# Mutating a nanobody against the sensor protein FixL

The target, sensor protein FixL: MASFDHEQLVAVIPDAVIVSGPDGRITFWNAAAERIFGFSAEEAIGQSLDLIIPERQRPAHWNGYEKTMQTGVTRYGTSLLKVPALHKDGSSLSIAFTVALMHDADGTISGIVAVVRDETERWQQDRELRRKLKELQAKVAE

The starting nanobody, numbered sequentially along the chain: EVQLVESGGGLVQAGGSLRLSCVASGIIDDNYYMAWYRQPPGNERDWVATIFSGGTYYADSVKGRFTVSRDNAKNTLYLQMNSLEPEDTATYYCWDGYPDIWGQGTLVTVSS

Predicted starting complex, target first:
């Protein structure tokens, strides 16, 4: 069976692929992550996931992250999660992502991989449509 | 302008219960992150509870006493607070995942 180039696969995937270790520090950051979040891999690797997590989300995020590392189980399975995130320039992003656990050869959890899609444009369009609907509903009620 | 509106606060004796409500700023579904925070008098705003994807998460100080839930059809987030303690006295705020907004909050005062 022919060898598959997993490094190129991850590098060309247009969604972000981010890996973080047991301490929540970033260990992998593909080209899409650079484009979506604005941080280069050099800037991101070694940093806390706080780099892209809005301040008000951090307590809940770390509570869940630490529990997952202790138990070896994520409550989310393959469920899609939708949350805000931070771009390097300070602007807000809307992202959708899934996670999976990574393990070392001895079966110990080595980290969490996230596959992240930027949905900011779609979310902004949905919000604008809701605002216009509200305006039209107010006019009809007159 | 989109606004978060918290309600249901008031004065309650220790051991009592209250249910807080928050009307979200937009249409919500099970996948959106929503949360409750509180600001005790003279202190910084603290995280209380979070709901998304059918899962709920709680700060250690409220676990087992508070329950977060939502009704997507009513566009509303709830916080059921049981076994209230004077240390729960705070202004409570919700967040529906929309950046850079806070509501006015709803004051909860727990008397001893």
């Amino acid at each position: 069976m022919a060898s598959f180039d997993h490094e190129q696969l991850v590098a060309v995937i247009p969604d972000a692929v981010i890996v973080s270790g047991p301490d929540g520090r970033i260990t992998f950051w593909n080209a899409a992550a650079e484009r979506i979040f604005g941080f280069s891999a050099e800037e991101a690797i070694g940093q806390s996931l706080d780099l892209i997590i809005p301040e008000r989300q951090r307590p809940a995020h770390w509570n869940g992250y630490e529990k997952t590392m202790q138990t070896g189980v994520t409550r989310y399975g393959t469920s899609l999660l939708k949350v805000p995130a931070l771009h390097k320039d300070g602007s807000s992003l809307s992202i959708a992502f899934t996670v999976a656990l990574m393990h070392d050869a001895d079966g110990t959890i080595s980290g969490i991989v996230a596959v992240v899609r930027d949905e900011t444009e779609r979310w902004q369009q949905d919000r604008e449509l809701r605002r216009k609907l509200k305006e039209l509903q107010a006019k009809v009620a007159e | 302008e989109v606004q978060l509106v918290e309600s249901g606060g008031g004065l309650v004796q220790a051991g009592g219960s209250l249910r807080l409500s928050c009307v979200a700023s937009g249409i919500i579904d099970d996948n959106y992150y929503m949360a409750w925070y509180r600001q005790p008098p003279g202190n910084e705003r603290d995280w209380v509870a979070t709901i998304f994807s059918g899962g709920t998460y709680y700060a250690d100080s409220v676990k087992g006493r508070f329950t977060v839930s939502r009704d997507n059809a009513k566009n509303t987030l709830y916080l059921q607070m049981n076994s209230l303690e004077p240390e729960d006295t705070a202004t409570y705020y919700c967040w529906d995942g929309y950046p850079d907004i806070w509501g006015q909050g709803t004051l909860v005062t727990v008397s001893s």

All structures and effects described here were computed, and none was measured experimentally.

## 1. N31E + Y57E

N31E + Y57E came out far ahead of the starting design in the prediction and became the template. In CDR1, E31 traded a backbone hydrogen bond with FixL's K82 for a salt bridge. In CDR2, Y57 had rested against the target's R75 and Y76, whereas E57 paired with R75 and hydrogen-bonded to N63 and Y76. Matching acids to these basic residues probably helped, though the pose also shifted.

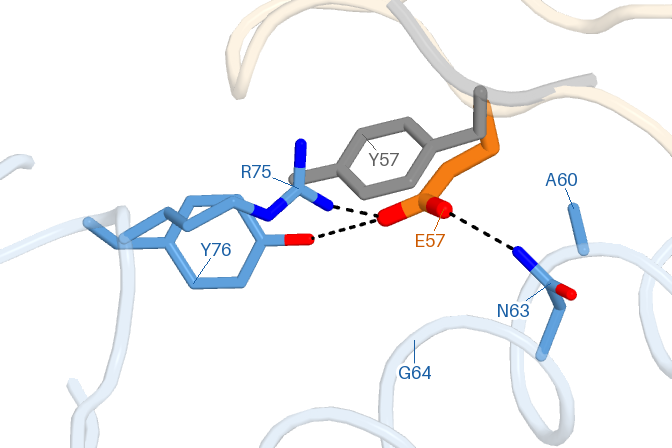
Y57E near FixL's N63, R75 and Y76, with the old side chain gray, the new one orange and target residues blue. Each close-up shows one of several predicted models, with close polar atoms joined by dashes; a bond that most other predictions lack is treated as absent in the text.

## 2. F52L + G54W + Y58F

F52L + G54W + Y58F was predicted to impair binding severely. The binder's F52 had lain against FixL's Y76 and V83, but leucine only grazed K82 and V83. W54 gained contact with the target's R75, Y76 and L81, while F58 stayed peripheral. Apparently that could not offset the lost ring and a broken hydrogen bond from the binder's S53 to the K82 backbone.

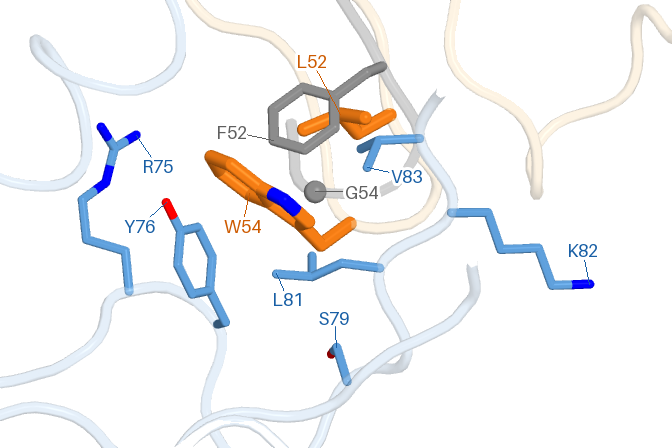
G54W and F52L beside FixL's R75, Y76, L81 and V83.

## 3. Y32S + Y58L + Y98S

Y32S + Y58L + Y98S gave a predicted gain and became the template. Both serines gave up packing against FixL's W123, and L58 remained marginal. Elsewhere, the binder's D29 settled against the target's R130, and I101 made a backbone hydrogen bond to R56. These contacts did not clearly explain the gain.

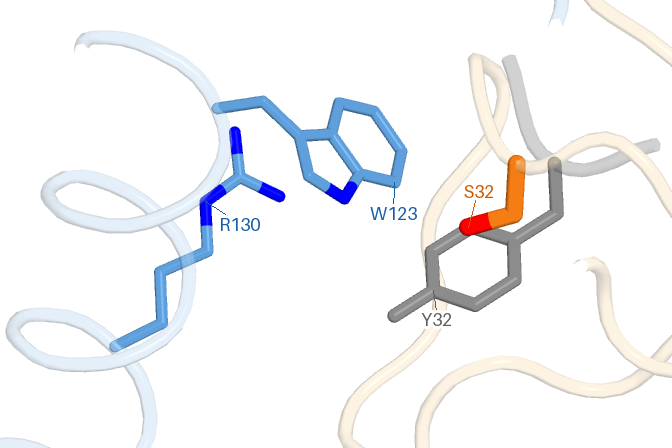
Y32S near FixL's W123 and R130.

## 4. S32Y + S98Y + D100E

By the model, S32Y + S98Y + D100E was much less likely to bind. Both restored tyrosines reached FixL's W123 and R127, and E100 in CDR3 formed a salt bridge with R56, which aspartate had only brushed. The binder's D29 lost its salt bridge to R127, but the contacts otherwise looked favorable and left the large drop unexplained.

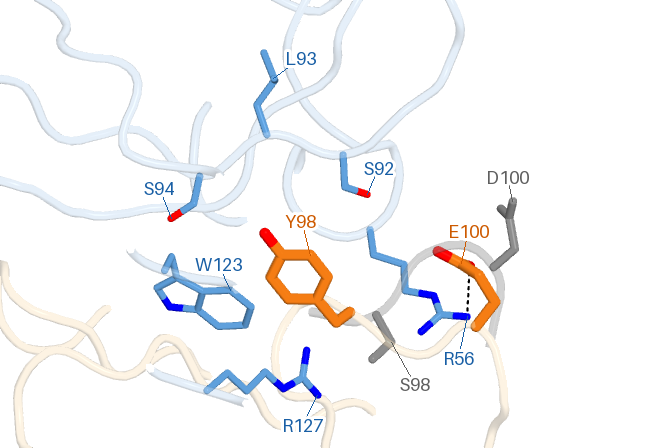
S98Y and D100E among FixL's R56, S92, W123 and R127.

## 5. L58Y + S98Y + D100E

L58Y + S98Y + D100E came out behind in the prediction. Y58 hardly engaged the target, Y98 met FixL's W123, and E100 made a backbone hydrogen bond to R56. The cost may have arisen elsewhere, as the binder's D29 and D60 lost their salt bridges to R127 and K67, respectively.

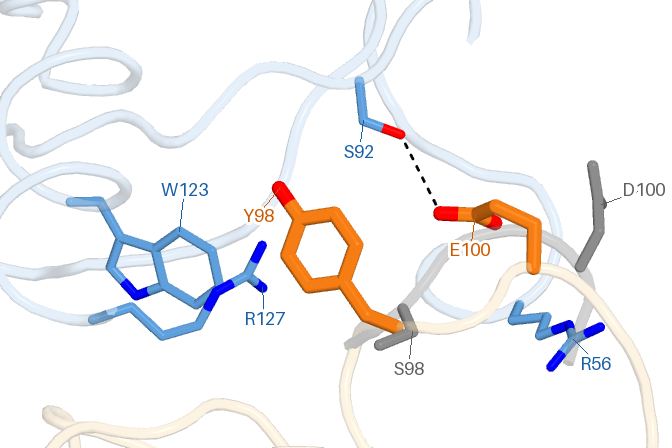
S98Y and D100E with FixL's R56 and W123.

## 6. E31D + F52L

A large predicted loss followed E31D + F52L. The shorter D31 preserved the salt bridge with FixL's K82, while L52 kept contact with Y76 but not V83. As in variant 2, leucine seemed a poor substitute for a ring spanning both residues, although neither variant tested it alone.

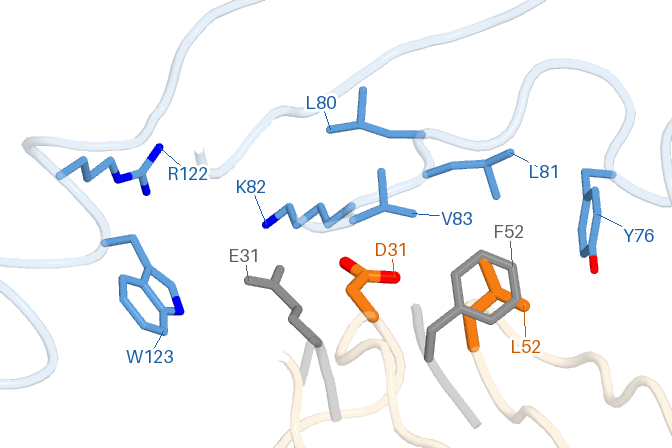
F52L and E31D near FixL's Y76, K82 and V83.

## 7. S53N + E57W + D100Q

S53N + E57W + D100Q was predicted to be highly damaging. The model could not place this binder reliably, so its contacts were unknown. In the template, S53 had hydrogen-bonded to the backbone of FixL's K82, and E57 had engaged R75 and Y76. Tryptophan cannot form a salt bridge, which suggested one cause.

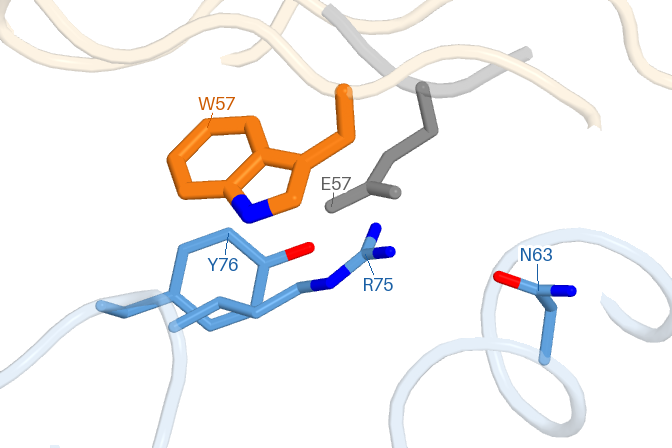
E57W by FixL's N63, R75 and Y76.

## 8. Y33V + T50W + E57D

The prediction put Y33V + T50W + E57D far behind. The binder's Y33 had covered FixL's Q57, V83 and P84. In a shifted pose, V33 sat against L81 and V83, and the bulky W50 took over Q57 and pressed against A60. D57 paired with the target's K67 and R75 but lacked the hydrogen bond to Y76. The changes in size may have unseated the binder, whose D29 also left R127 and R130.

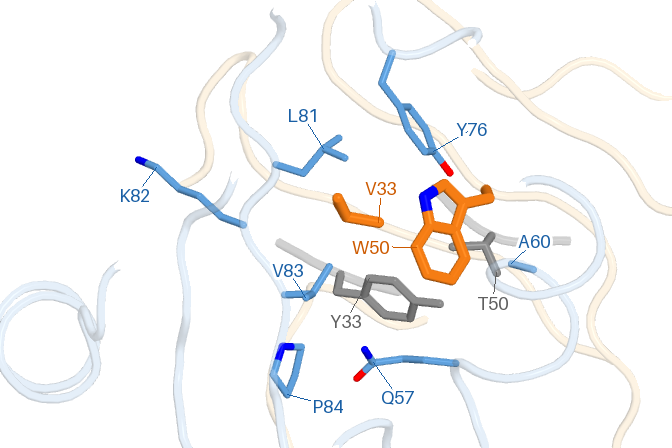
Y33V and T50W near FixL's Q57, A60, V83 and P84.

## 9. F52M + S53A

F52M + S53A was predicted to impair binding. Flexible methionine only skimmed FixL's Y76 and V83, where phenylalanine had fitted closely. A53 touched K82 but, lacking a hydroxyl, lost the hydrogen bond to its backbone. Either change could have accounted for the result.

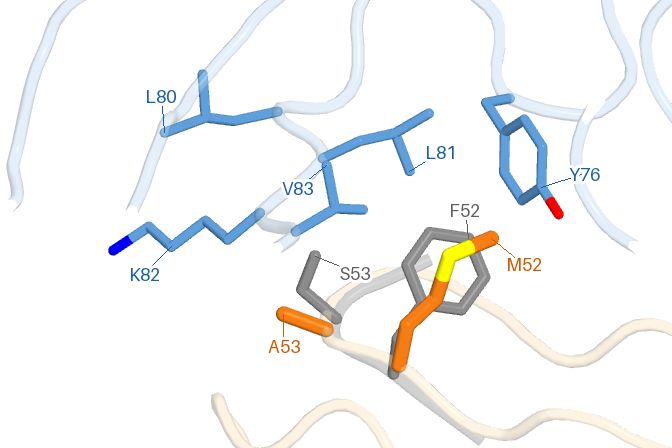
F52M and S53A beside FixL's Y76, K82 and V83.

## 10. Y33L + D100W

Y33L + D100W made binding much less likely, by the model, and yielded no dependable pose. Leucine replaced the broad ring that had covered FixL's Q57, V83 and P84, while tryptophan added bulk where a small acid had skirted R56. Their effects could not be separated.

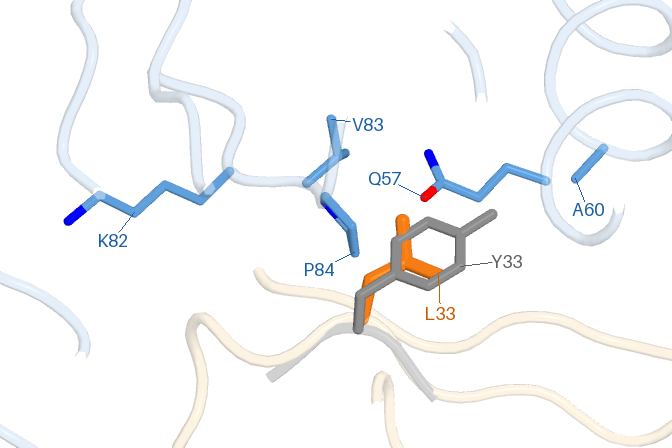
Y33L near FixL's Q57, V83 and P84, with the variant laid onto the template's pose.

## 11. S32R + F52Y + S53K + G54Q

For S32R + F52Y + S53K + G54Q, the predicted loss was large. The pose shifted, with R32 meeting FixL's W123 and Q54 hydrogen-bonding to S79. Y52 kept Y76 but lost V83, and K53 gave up serine's bond to the K82 backbone without finding another partner. Added positive charge may also have suited this basic surface poorly.

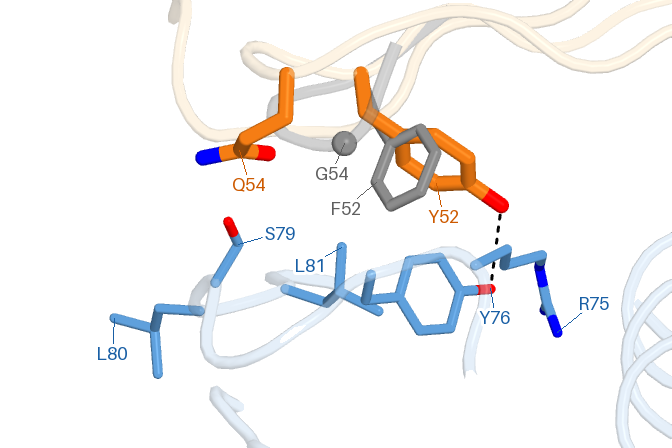
F52Y and G54Q near FixL's Y76, S79 and L81, with the old binder laid onto the new pose.

## 12. G97R + P99E

G97R + P99E was predicted to be tolerated, with no real change, so the template stayed. Neither CDR3 position had held a lasting contact. R97 now reached FixL's P84 and W123 and hydrogen-bonded to S92, S94 and the L93 backbone, while E99 remained free. Lost salt bridges from the binder's D29 and D60 may have cancelled any benefit.

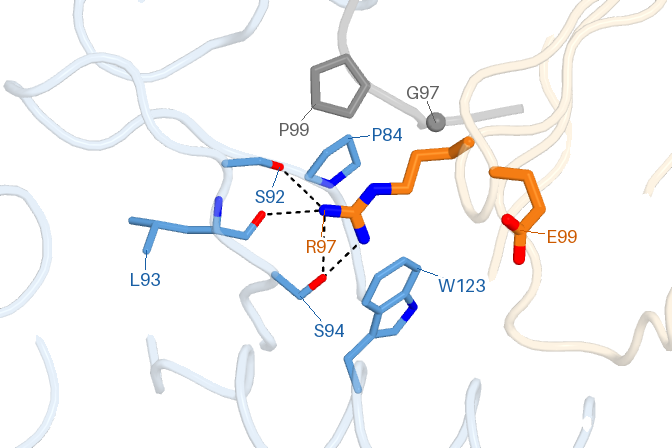
G97R and P99E with FixL's P84, S92, S94 and W123.

## 13. S32Y + S98Y + P99R + D100E

S32Y + S98Y + P99R + D100E was predicted to improve binding and became the template. Both tyrosines regained FixL's W123. Y98 also lay against V83 and P84 and hydrogen-bonded to the V83 backbone, while E100 bonded to S92.

Only P99R separated this design from variant 4, yet R99 had no stable target contact. Replacing the rigid proline with arginine probably let CDR3 present its other residues differently.

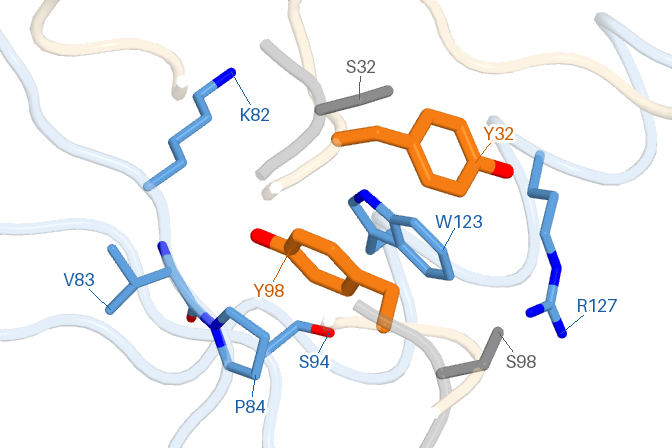
S98Y and S32Y beside FixL's V83, P84 and W123.

## 14. D29N + Y32R + F52I + G97D

With D29N + Y32R + F52I + G97D, the design fell behind in the prediction. Neutral N29 gave up a salt bridge to FixL's R130, and I52 touched Y76 and L81 instead of Y76 and V83. R32 spread from W123 to K82, V83, P84 and S94, and D97 met P84. The binder's E31 also lost its salt bridge to K82, so weaker charge pairing may have outweighed the added contact.

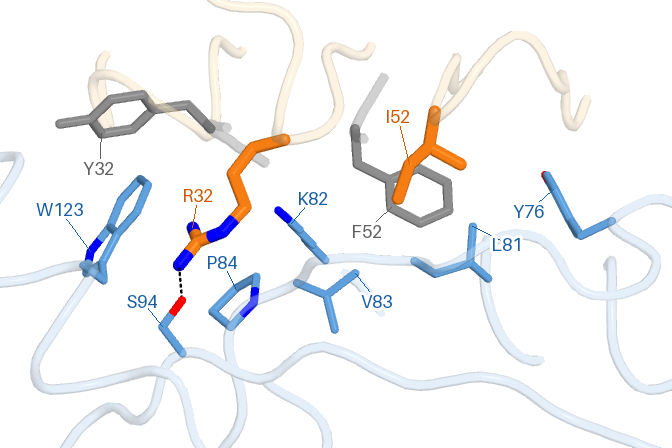
Y32R and F52I among FixL's Y76, L81, K82 and W123.

## 15. I27D + Y33Q + W95G

I27D + Y33Q + W95G was predicted to be very damaging. D27 kept FixL's R130 but lost K134, and Q33 hydrogen-bonded to Q57 but no longer covered V83. Glycine removed the tryptophan ring that had lain against the target's R56. Hydrogen bonds from the binder's S53, Y98 and E100 also disappeared, suggesting that the larger side chains had supported the wider interface.

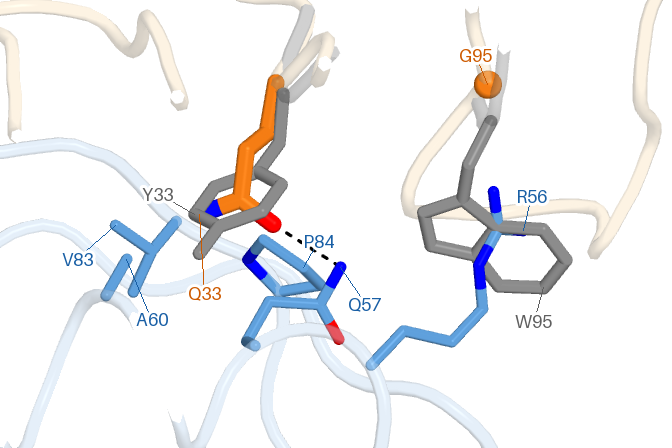
Y33Q and W95G near FixL's R56, Q57, V83 and P84.

## What FixL wants from a binder

The best design was variant 13, which carried N31E + Y57E + Y58L + P99R + D100E relative to the start. It came out far ahead of that design, with a confidently predicted interface.

Its sequence: EVQLVESGGGLVQAGGSLRLSCVASGIIDDEYYMAWYRQPPGNERDWVATIFSGGTELADSVKGRFTVSRDNAKNTLYLQMNSLEPEDTATYYCWDGYREIWGQGTLVTVSS

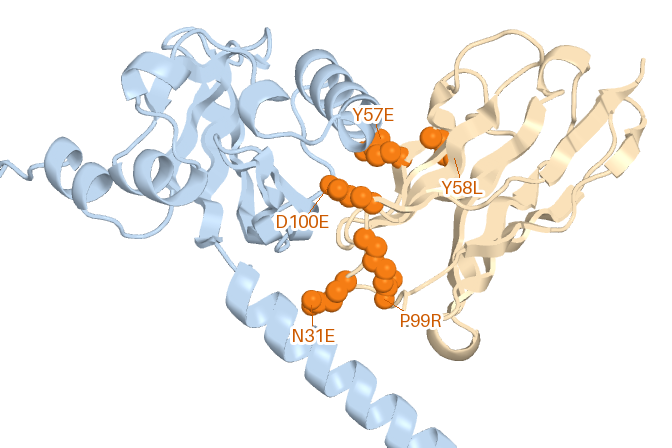
The final complex, with FixL pale blue, the binder pale orange and side chains that differ from the start as orange spheres.

The predictions favor acids facing FixL's basic residues: the binder's E31 against K82, E57 against R75 and D29 against R130. They also favor Y33 over the target's Q57, V83 and P84, F52 across Y76 and V83, and a small hydroxyl at 53 for the K82 backbone. The binder's Y37, W95 and W102 held FixL's R56, while W47 covered P59, A60 and N63.

The binder's Y32 and Y98 suited FixL's W123, but restoring them alongside E100 gave a predicted gain only with R99, so loop context appears to matter.

The predictions argue against replacing Y33 or F52, removing the hydroxyl at 53 or the charge at 57, and shrinking W95. Those mutations were always tested alongside others, so their individual costs remain uncertain.